Q: A tryptophan stands out on a strand at the binding site of dihydroneopterin aldolase from Methanonatronarchaeia. The target is: MNSKIEDSGLFSGNVGDGERCCFELGISLATVFHQFVGTPVGLDSVSEVEKAIETSVCEQPFVIDVKIEISRDEWDGYSSLKPEEINAWVTVSYNDVTVYGRLSFVEELDYPLMWIEEKEVK

The starting 81-residue minibinder is: GYDFEESEEILDKLIDLSLKYFQEYFGDFSDEFVDYIEQRASDKVFELMKNGISGISKEQLLVIVADVMIDYFAQEALRKQ

Backbone model:
Amino acid sequence: MNSKIEDSGLFSGNVGDGERCCFELGISLATVFHQFVGTPVGLDSVSEVEKAIETSVCEQPFVIDVKIEISRDEWDGYSSLKPEEINAWVTVSYNDVTVYGRLSFVEELDYPLMWIEEKEVK
Amino acid sequence: GYDFEESEEILDKLIDLSLKYFQEYFGDFSDEFVDYIEQRASDKVFELMKNGISGISKEQLLVIVADVMIDYFAQEALRKQ
Repeated sequence: MNSKIEDSGLFSGNVGDGERCCFELGISLATVFHQFVGTPVGLDSVSEVEKAIETSVCEQPFVIDVKIEISRDEWDGYSSLKPEEINAWVTVSYNDVTVYGRLSFVEELDYPLMWIEEKEVK
Repeated sequence: GYDFEESEEILDKLIDLSLKYFQEYFGDFSDEFVDYIEQRASDKVFELMKNGISGISKEQLLVIVADVMIDYFAQEALRKQ
């Protein structure tokens, strides 16, 4: 069922905390993908690369947690990180809103999808 | 089942909102840049719908717009250095 998008205040010209939080999440997920896909990685460096991405993205405003997992079926030297190999879990918090987002290659879609798994409002 | 015209209107409004956010930190954007972002975000929405995703929330649209903008800025950074 197509869900009807509720008019919350976006159309009155104001940016709500939820919208801001979701946009900041999008910035973070996109940063993981667009700035790090293509980075050379090998079996002996993958943990350091994962941590480097986590540290870099966690420095962005409102990002409170980042987990990166690089999955490759066969390690043969160093080669560029591919879109289907990177997985990310990012948590963003802005005011009373916390959003939990994902980046993952979804085989059924043949697509590196960025999506929101959960939104909390306190 | 997805109403593409309704989604496109909401996408336009969300793009405008996203640009207000960026304008606060990065200055004004040209009409050409705005048109580019709108087209690229619309292309991604269409691609997701073609691949079987039904119903794209306004929150998901904001993620898509952010993705398109970061992609643009990442490419600009590579081009300059």

How do they meet?

A: All structures and binding outcomes here are computed predictions, not measurements. The binder's third helix lies along the target helix carrying Phe23, Gly26 and His34, and reaches that tryptophan, Trp115. Its first helix also meets target Phe23, while its second touches target Tyr111.

Q: Is the Y21R/Y25R/Q60D mutant predicted to bind more strongly than the start?

A: No, it appears to bind far more weakly. Binder Tyr21 originally rests against target Arg20 and Phe23, binder Tyr25 grazes that arginine, and binder Gln60 hydrogen-bonds to the target's Met114 backbone. The mutant cannot be placed reliably, and no single mutation can be blamed.

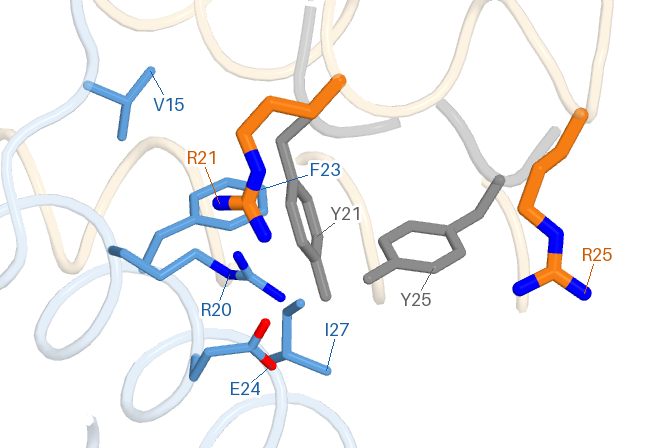
Y21R and Y25R are overlaid on the earlier pose near target Arg20, Phe23 and Glu24, with old side chains gray, new ones orange and target residues blue. In every panel, a dashed line is a polar contact in that particular model; the text goes by what most predictions agree on, which may be fewer bonds.

Q: What is the predicted binding outcome of K44F/V63M?

A: Greatly impaired binding. Binder Lys44 hydrogen-bonds to target Tyr111, and binder Val63 nestles among target Gly26, Met114 and Ile116. Phenylalanine cannot make that bond and methionine may be too long, but the mutant's position is too uncertain to tell.

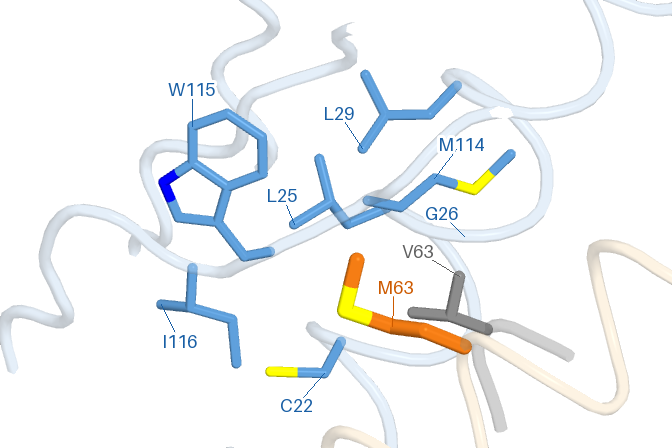
V63M is shown among target Gly26, Met114 and Ile116.

Q: Is A66R expected to gain affinity?

A: No, predicted affinity drops sharply. Binder Ala66 sits against target Phe23, Gly26 and Ile27. Glycine lets a neighboring helix come very close, which probably leaves no room for arginine, and no convincing complex emerges.

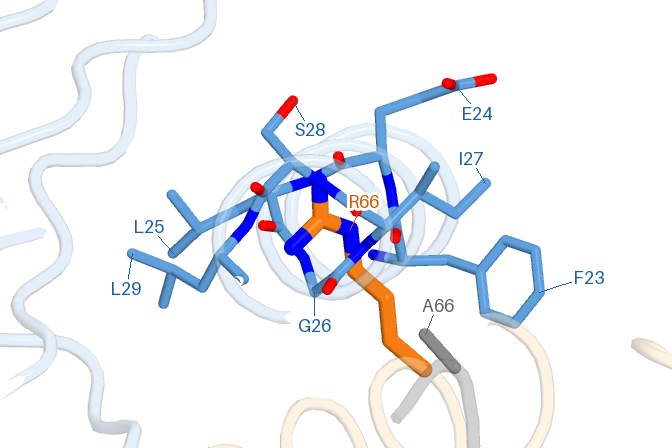
A66R is overlaid on the earlier pose beside target Phe23, Gly26 and Ile27.

Q: How does V63N fare against the best design so far?

A: It is predicted to fare far worse, with no dependable binding position. Asparagine is near valine in size, so the likely trouble is a polar amide facing the nonpolar target residues Met114 and Ile116.

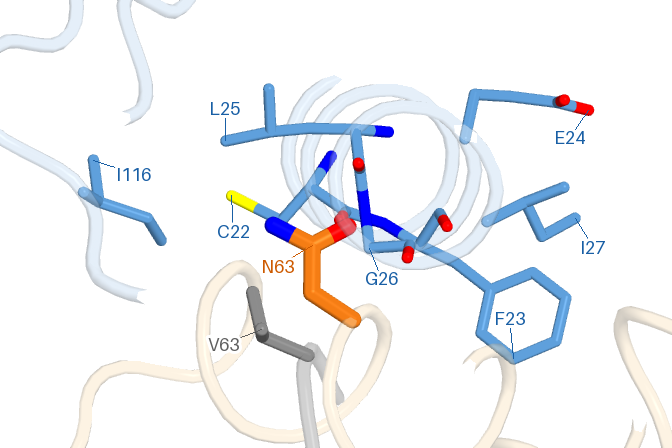
V63N is overlaid on the earlier pose near target Gly26 and Ile116.

Q: How does predicted affinity change with Q60V?

A: It falls steeply. Binder Gln60 leans on target Trp115 while bonding to the target's Met114 backbone. Valine's short side chain cannot hydrogen-bond, which may be why the mutant finds no clear placement.

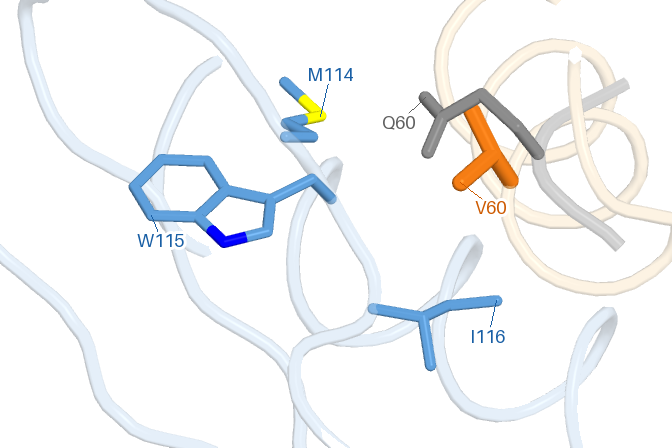
Q60V is overlaid on the earlier pose beside target Met114, Trp115 and Ile116.

Q: Is the effect of Y21M/E47D on predicted affinity positive, negative or null?

A: Positive, and both mutations carry forward. Binder Met21 keeps the contacts with target Arg20 and Phe23 and adds target Val15, though binder Phe22 leaves target Phe23. Binder Asp47 gives up glutamate's faint touch on target Tyr111. Flexible methionine may fit this patch better, but its contribution is not isolated.

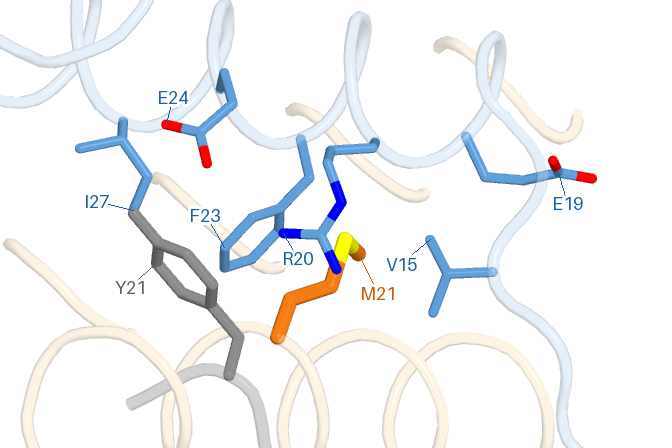
Y21M is shown with target Val15, Arg20 and Phe23.

Q: Is D67S/A74M predicted to bind more strongly than this new best design?

A: No, much more weakly. Binder Asp67 hydrogen-bonds to target His34 and touches target Ala30 and Met114; serine keeps only the Met114 contact. Binder Met74 presses on the histidine, which alanine only brushes, and the binder shifts, its Met69 leaving target Phe23. The lost bond or the added bulk could be responsible.

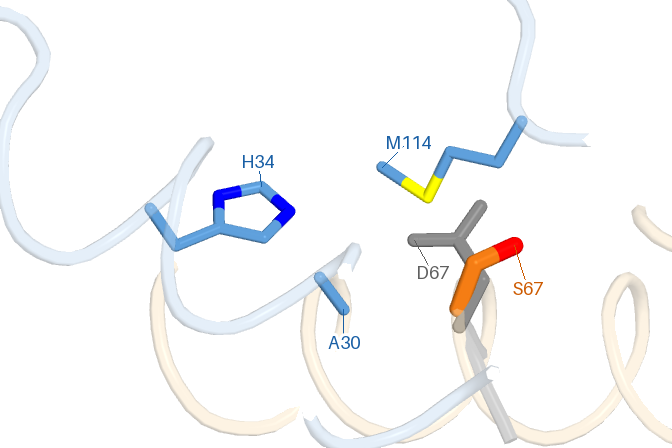
D67S is shown with target Ala30, His34 and Met114.

Q: What binding outcome is computed for Y25R/E59D/A66G?

A: Severely impaired binding, with no trustworthy arrangement. In the best design so far, binder Tyr25 hydrogen-bonds to target Glu24, and binder Glu59 forms a salt bridge with target Lys119. Glycine removes binder Ala66's packing methyl group and may loosen the helix, although the three effects are mixed here.

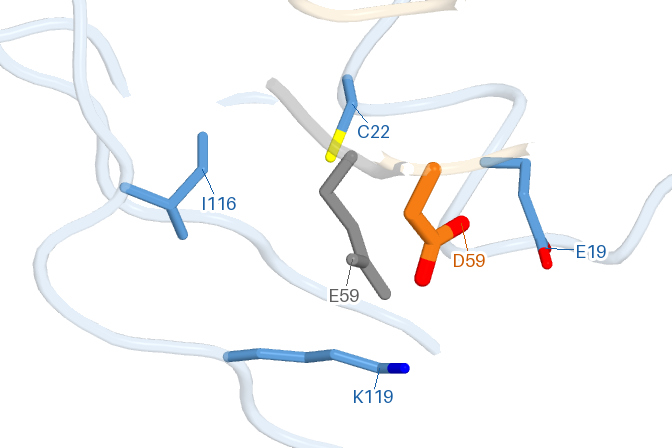
E59D is shown near target Cys22, Ile116 and Lys119.

Q: Does E38L/I53Q/I70A bring a gain in affinity?

A: No, it greatly reduces predicted affinity. Binder Ile70 covers target Ile27, Ala30 and His34, of which alanine reaches only Ala30. Binder Gln53 loses isoleucine's contact with target Leu109, and binder position 38 has no lasting contact either way. The binder shifts, plausibly because two hydrophobic supports are weakened.

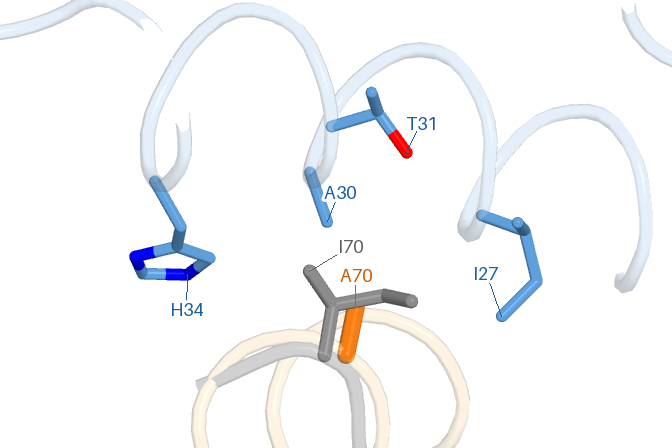
I70A is shown with target Ile27, Ala30 and His34.

Q: How does E38Q/Q60M compare with the best design so far?

A: It fares far worse in the prediction, and its placement is unresolved. Binder Glu38 has no steady partner, so suspicion falls on position 60. Methionine has glutamine's reach but lacks the amide that bonds to the target's strand.

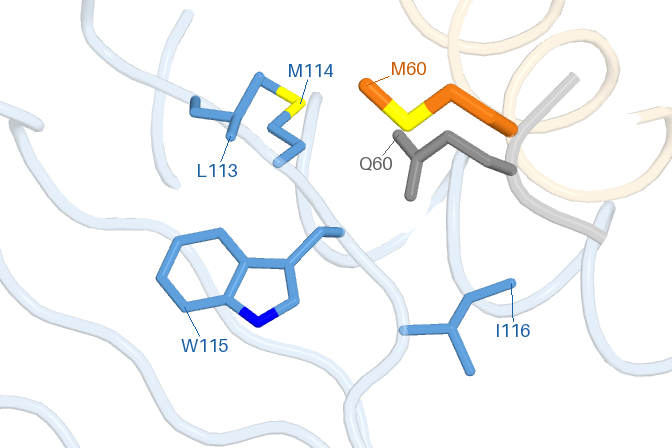
Q60M is shown beside target Met114, Trp115 and Ile116.

Q: What happens to predicted affinity with K44D/L62F?

A: It falls. Binder Asp44 only skims target Tyr111, losing lysine's hydrogen bond. Binder Phe62 keeps leucine's contacts with target Glu19 and Cys22 and adds target Phe23, while binder Leu17 leaves target Glu19. The extra aromatic contact apparently does not repay the losses.

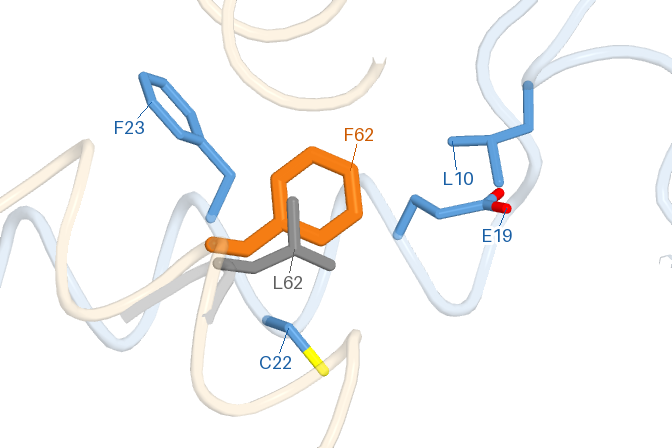
L62F is shown with target Glu19, Cys22 and Phe23.

Q: Is the modelled effect of D12N/K20R/E38R positive, negative or null?

A: Negative. Binder Arg20 bonds to the target's Gly13 backbone just as lysine does, and binder positions 12 and 38 have no lasting contacts before or after. Some packing is even gained elsewhere, so the contacts do not explain the decline.

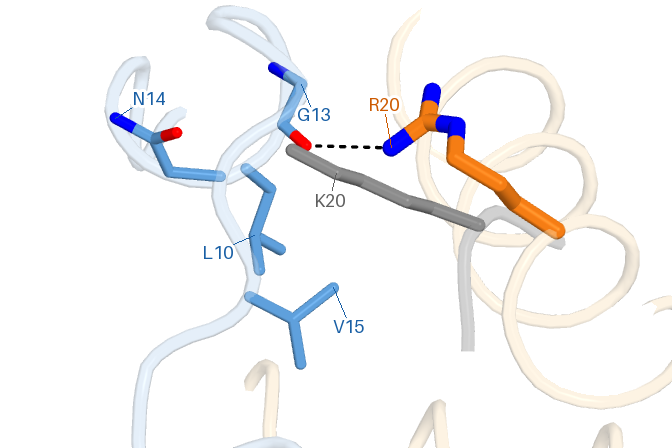
K20R is shown near target Gly13, Asn14 and Val15.

Q: Is K20Q/N51K/E59D predicted to bind more strongly?

A: Yes, it appears to, and all three carry forward. Where asparagine hardly reaches target Leu109, binder Lys51 bonds to its backbone and lies against target Tyr111. Binder Gln20 keeps the bond to target Gly13 and adds target Val15. Binder Asp59 retains the bridge to target Lys119, despite the like charge of target Asp7 nearby. Lysine's reach may help, but the credit cannot be divided.

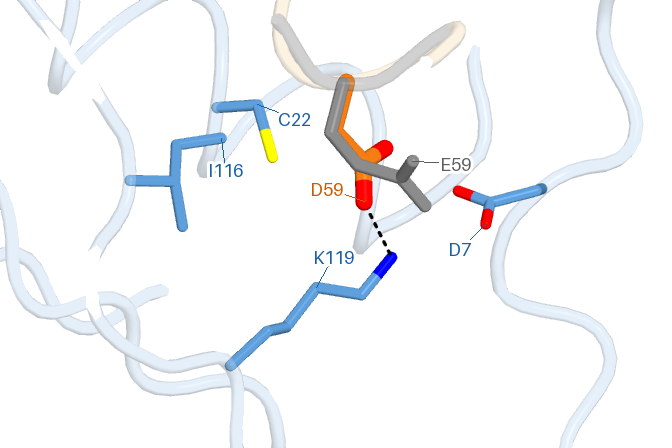
E59D is shown with target Asp7, Cys22, Ile116 and Lys119.

Q: What outcome is predicted for K13F?

A: Essentially unchanged binding, and the mutation is not kept. Binder Lys13 touches target Leu10, whereas phenylalanine finds no steady partner. Binder Leu14 also loses that leucine, suggesting this edge contributes little.

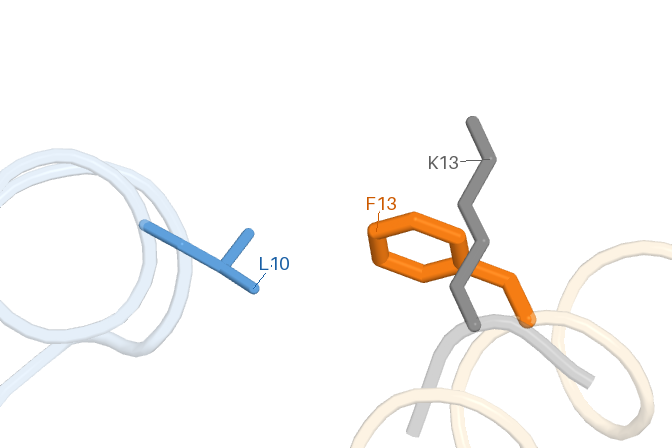
K13F is shown near target Leu10.

Q: Is Y25R alone a gain-of-affinity mutation?

A: Yes, predicted affinity improves, and it is kept. Binder Arg25 replaces tyrosine's hydrogen bond to target Glu24 with a salt bridge and also reaches target Pro61. Charge pairing probably helps, which suggests the earlier mutants containing Y25R suffer from their other mutations.

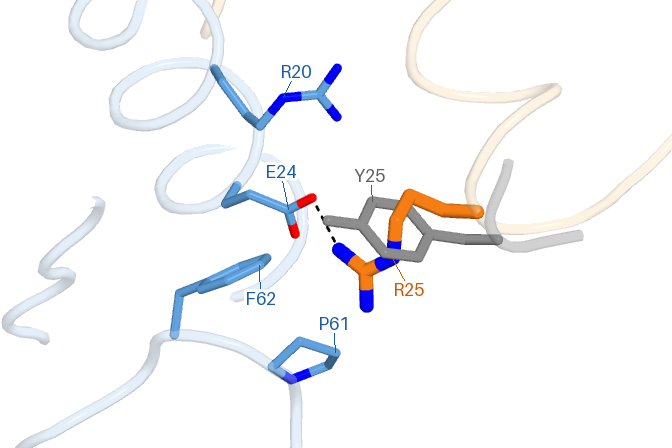
Y25R is shown with target Glu24 and Pro61.

Q: How does Q20K/M21R/Q60D fare against the best design so far?

A: It is predicted to fare far worse, with no credible docking. Binder Gln20 now only brushes the target, but binder Met21 contacts target Val15, Glu19, Arg20 and Phe23, and binder Gln60 bonds to the backbones of target Met114 and Ile116. The new arginine may be repelled by target Arg20, and aspartate may fall short of the strand.

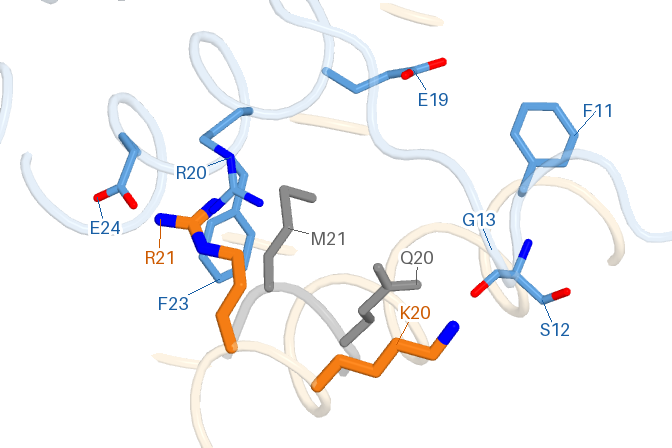
M21R and Q20K are overlaid on the earlier pose near target Gly13, Arg20 and Phe23.

Q: Which design is best overall?

A: The one carrying K20Q/Y21M/Y25R/E47D/N51K/E59D, predicted to bind far better than the start, with a confidently modelled interface: GYDFEESEEILDKLIDLSLQMFQERFGDFSDEFVDYIEQRASDKVFDLMKKGISGISKDQLLVIVADVMIDYFAQEALRKQ

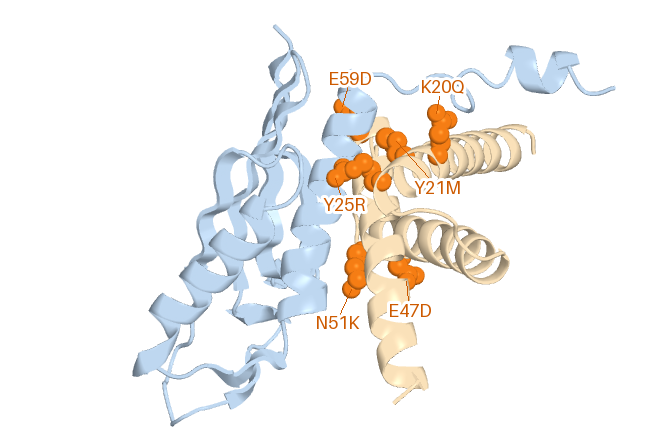
The whole final complex shows the target in pale blue, the binder in pale orange and side chains differing from the start as orange spheres.

Q: What does this target want from a binder?

A: The predictions favor a closely fitted third helix: small Ala66 and compact, nonpolar Val63 over target Gly26, and Gln60 offering an amide to the backbone around target Trp115. Combined mutations suggest, less directly, keeping binder Asp67 and Lys44 as hydrogen-bond partners for target His34 and Tyr111, and binder Ile53 and Ile70 for hydrophobic packing.

Around that core, they favor binder Arg25 opposite target Glu24. Flexible Met21 by target Phe23, long Lys51 by target Leu109 and an acidic residue 59 by target Lys119 also appear to suit, though none is tested alone. They disfavor bulk at binder position 66, a polar amide at 63, and every replacement tried for Gln60.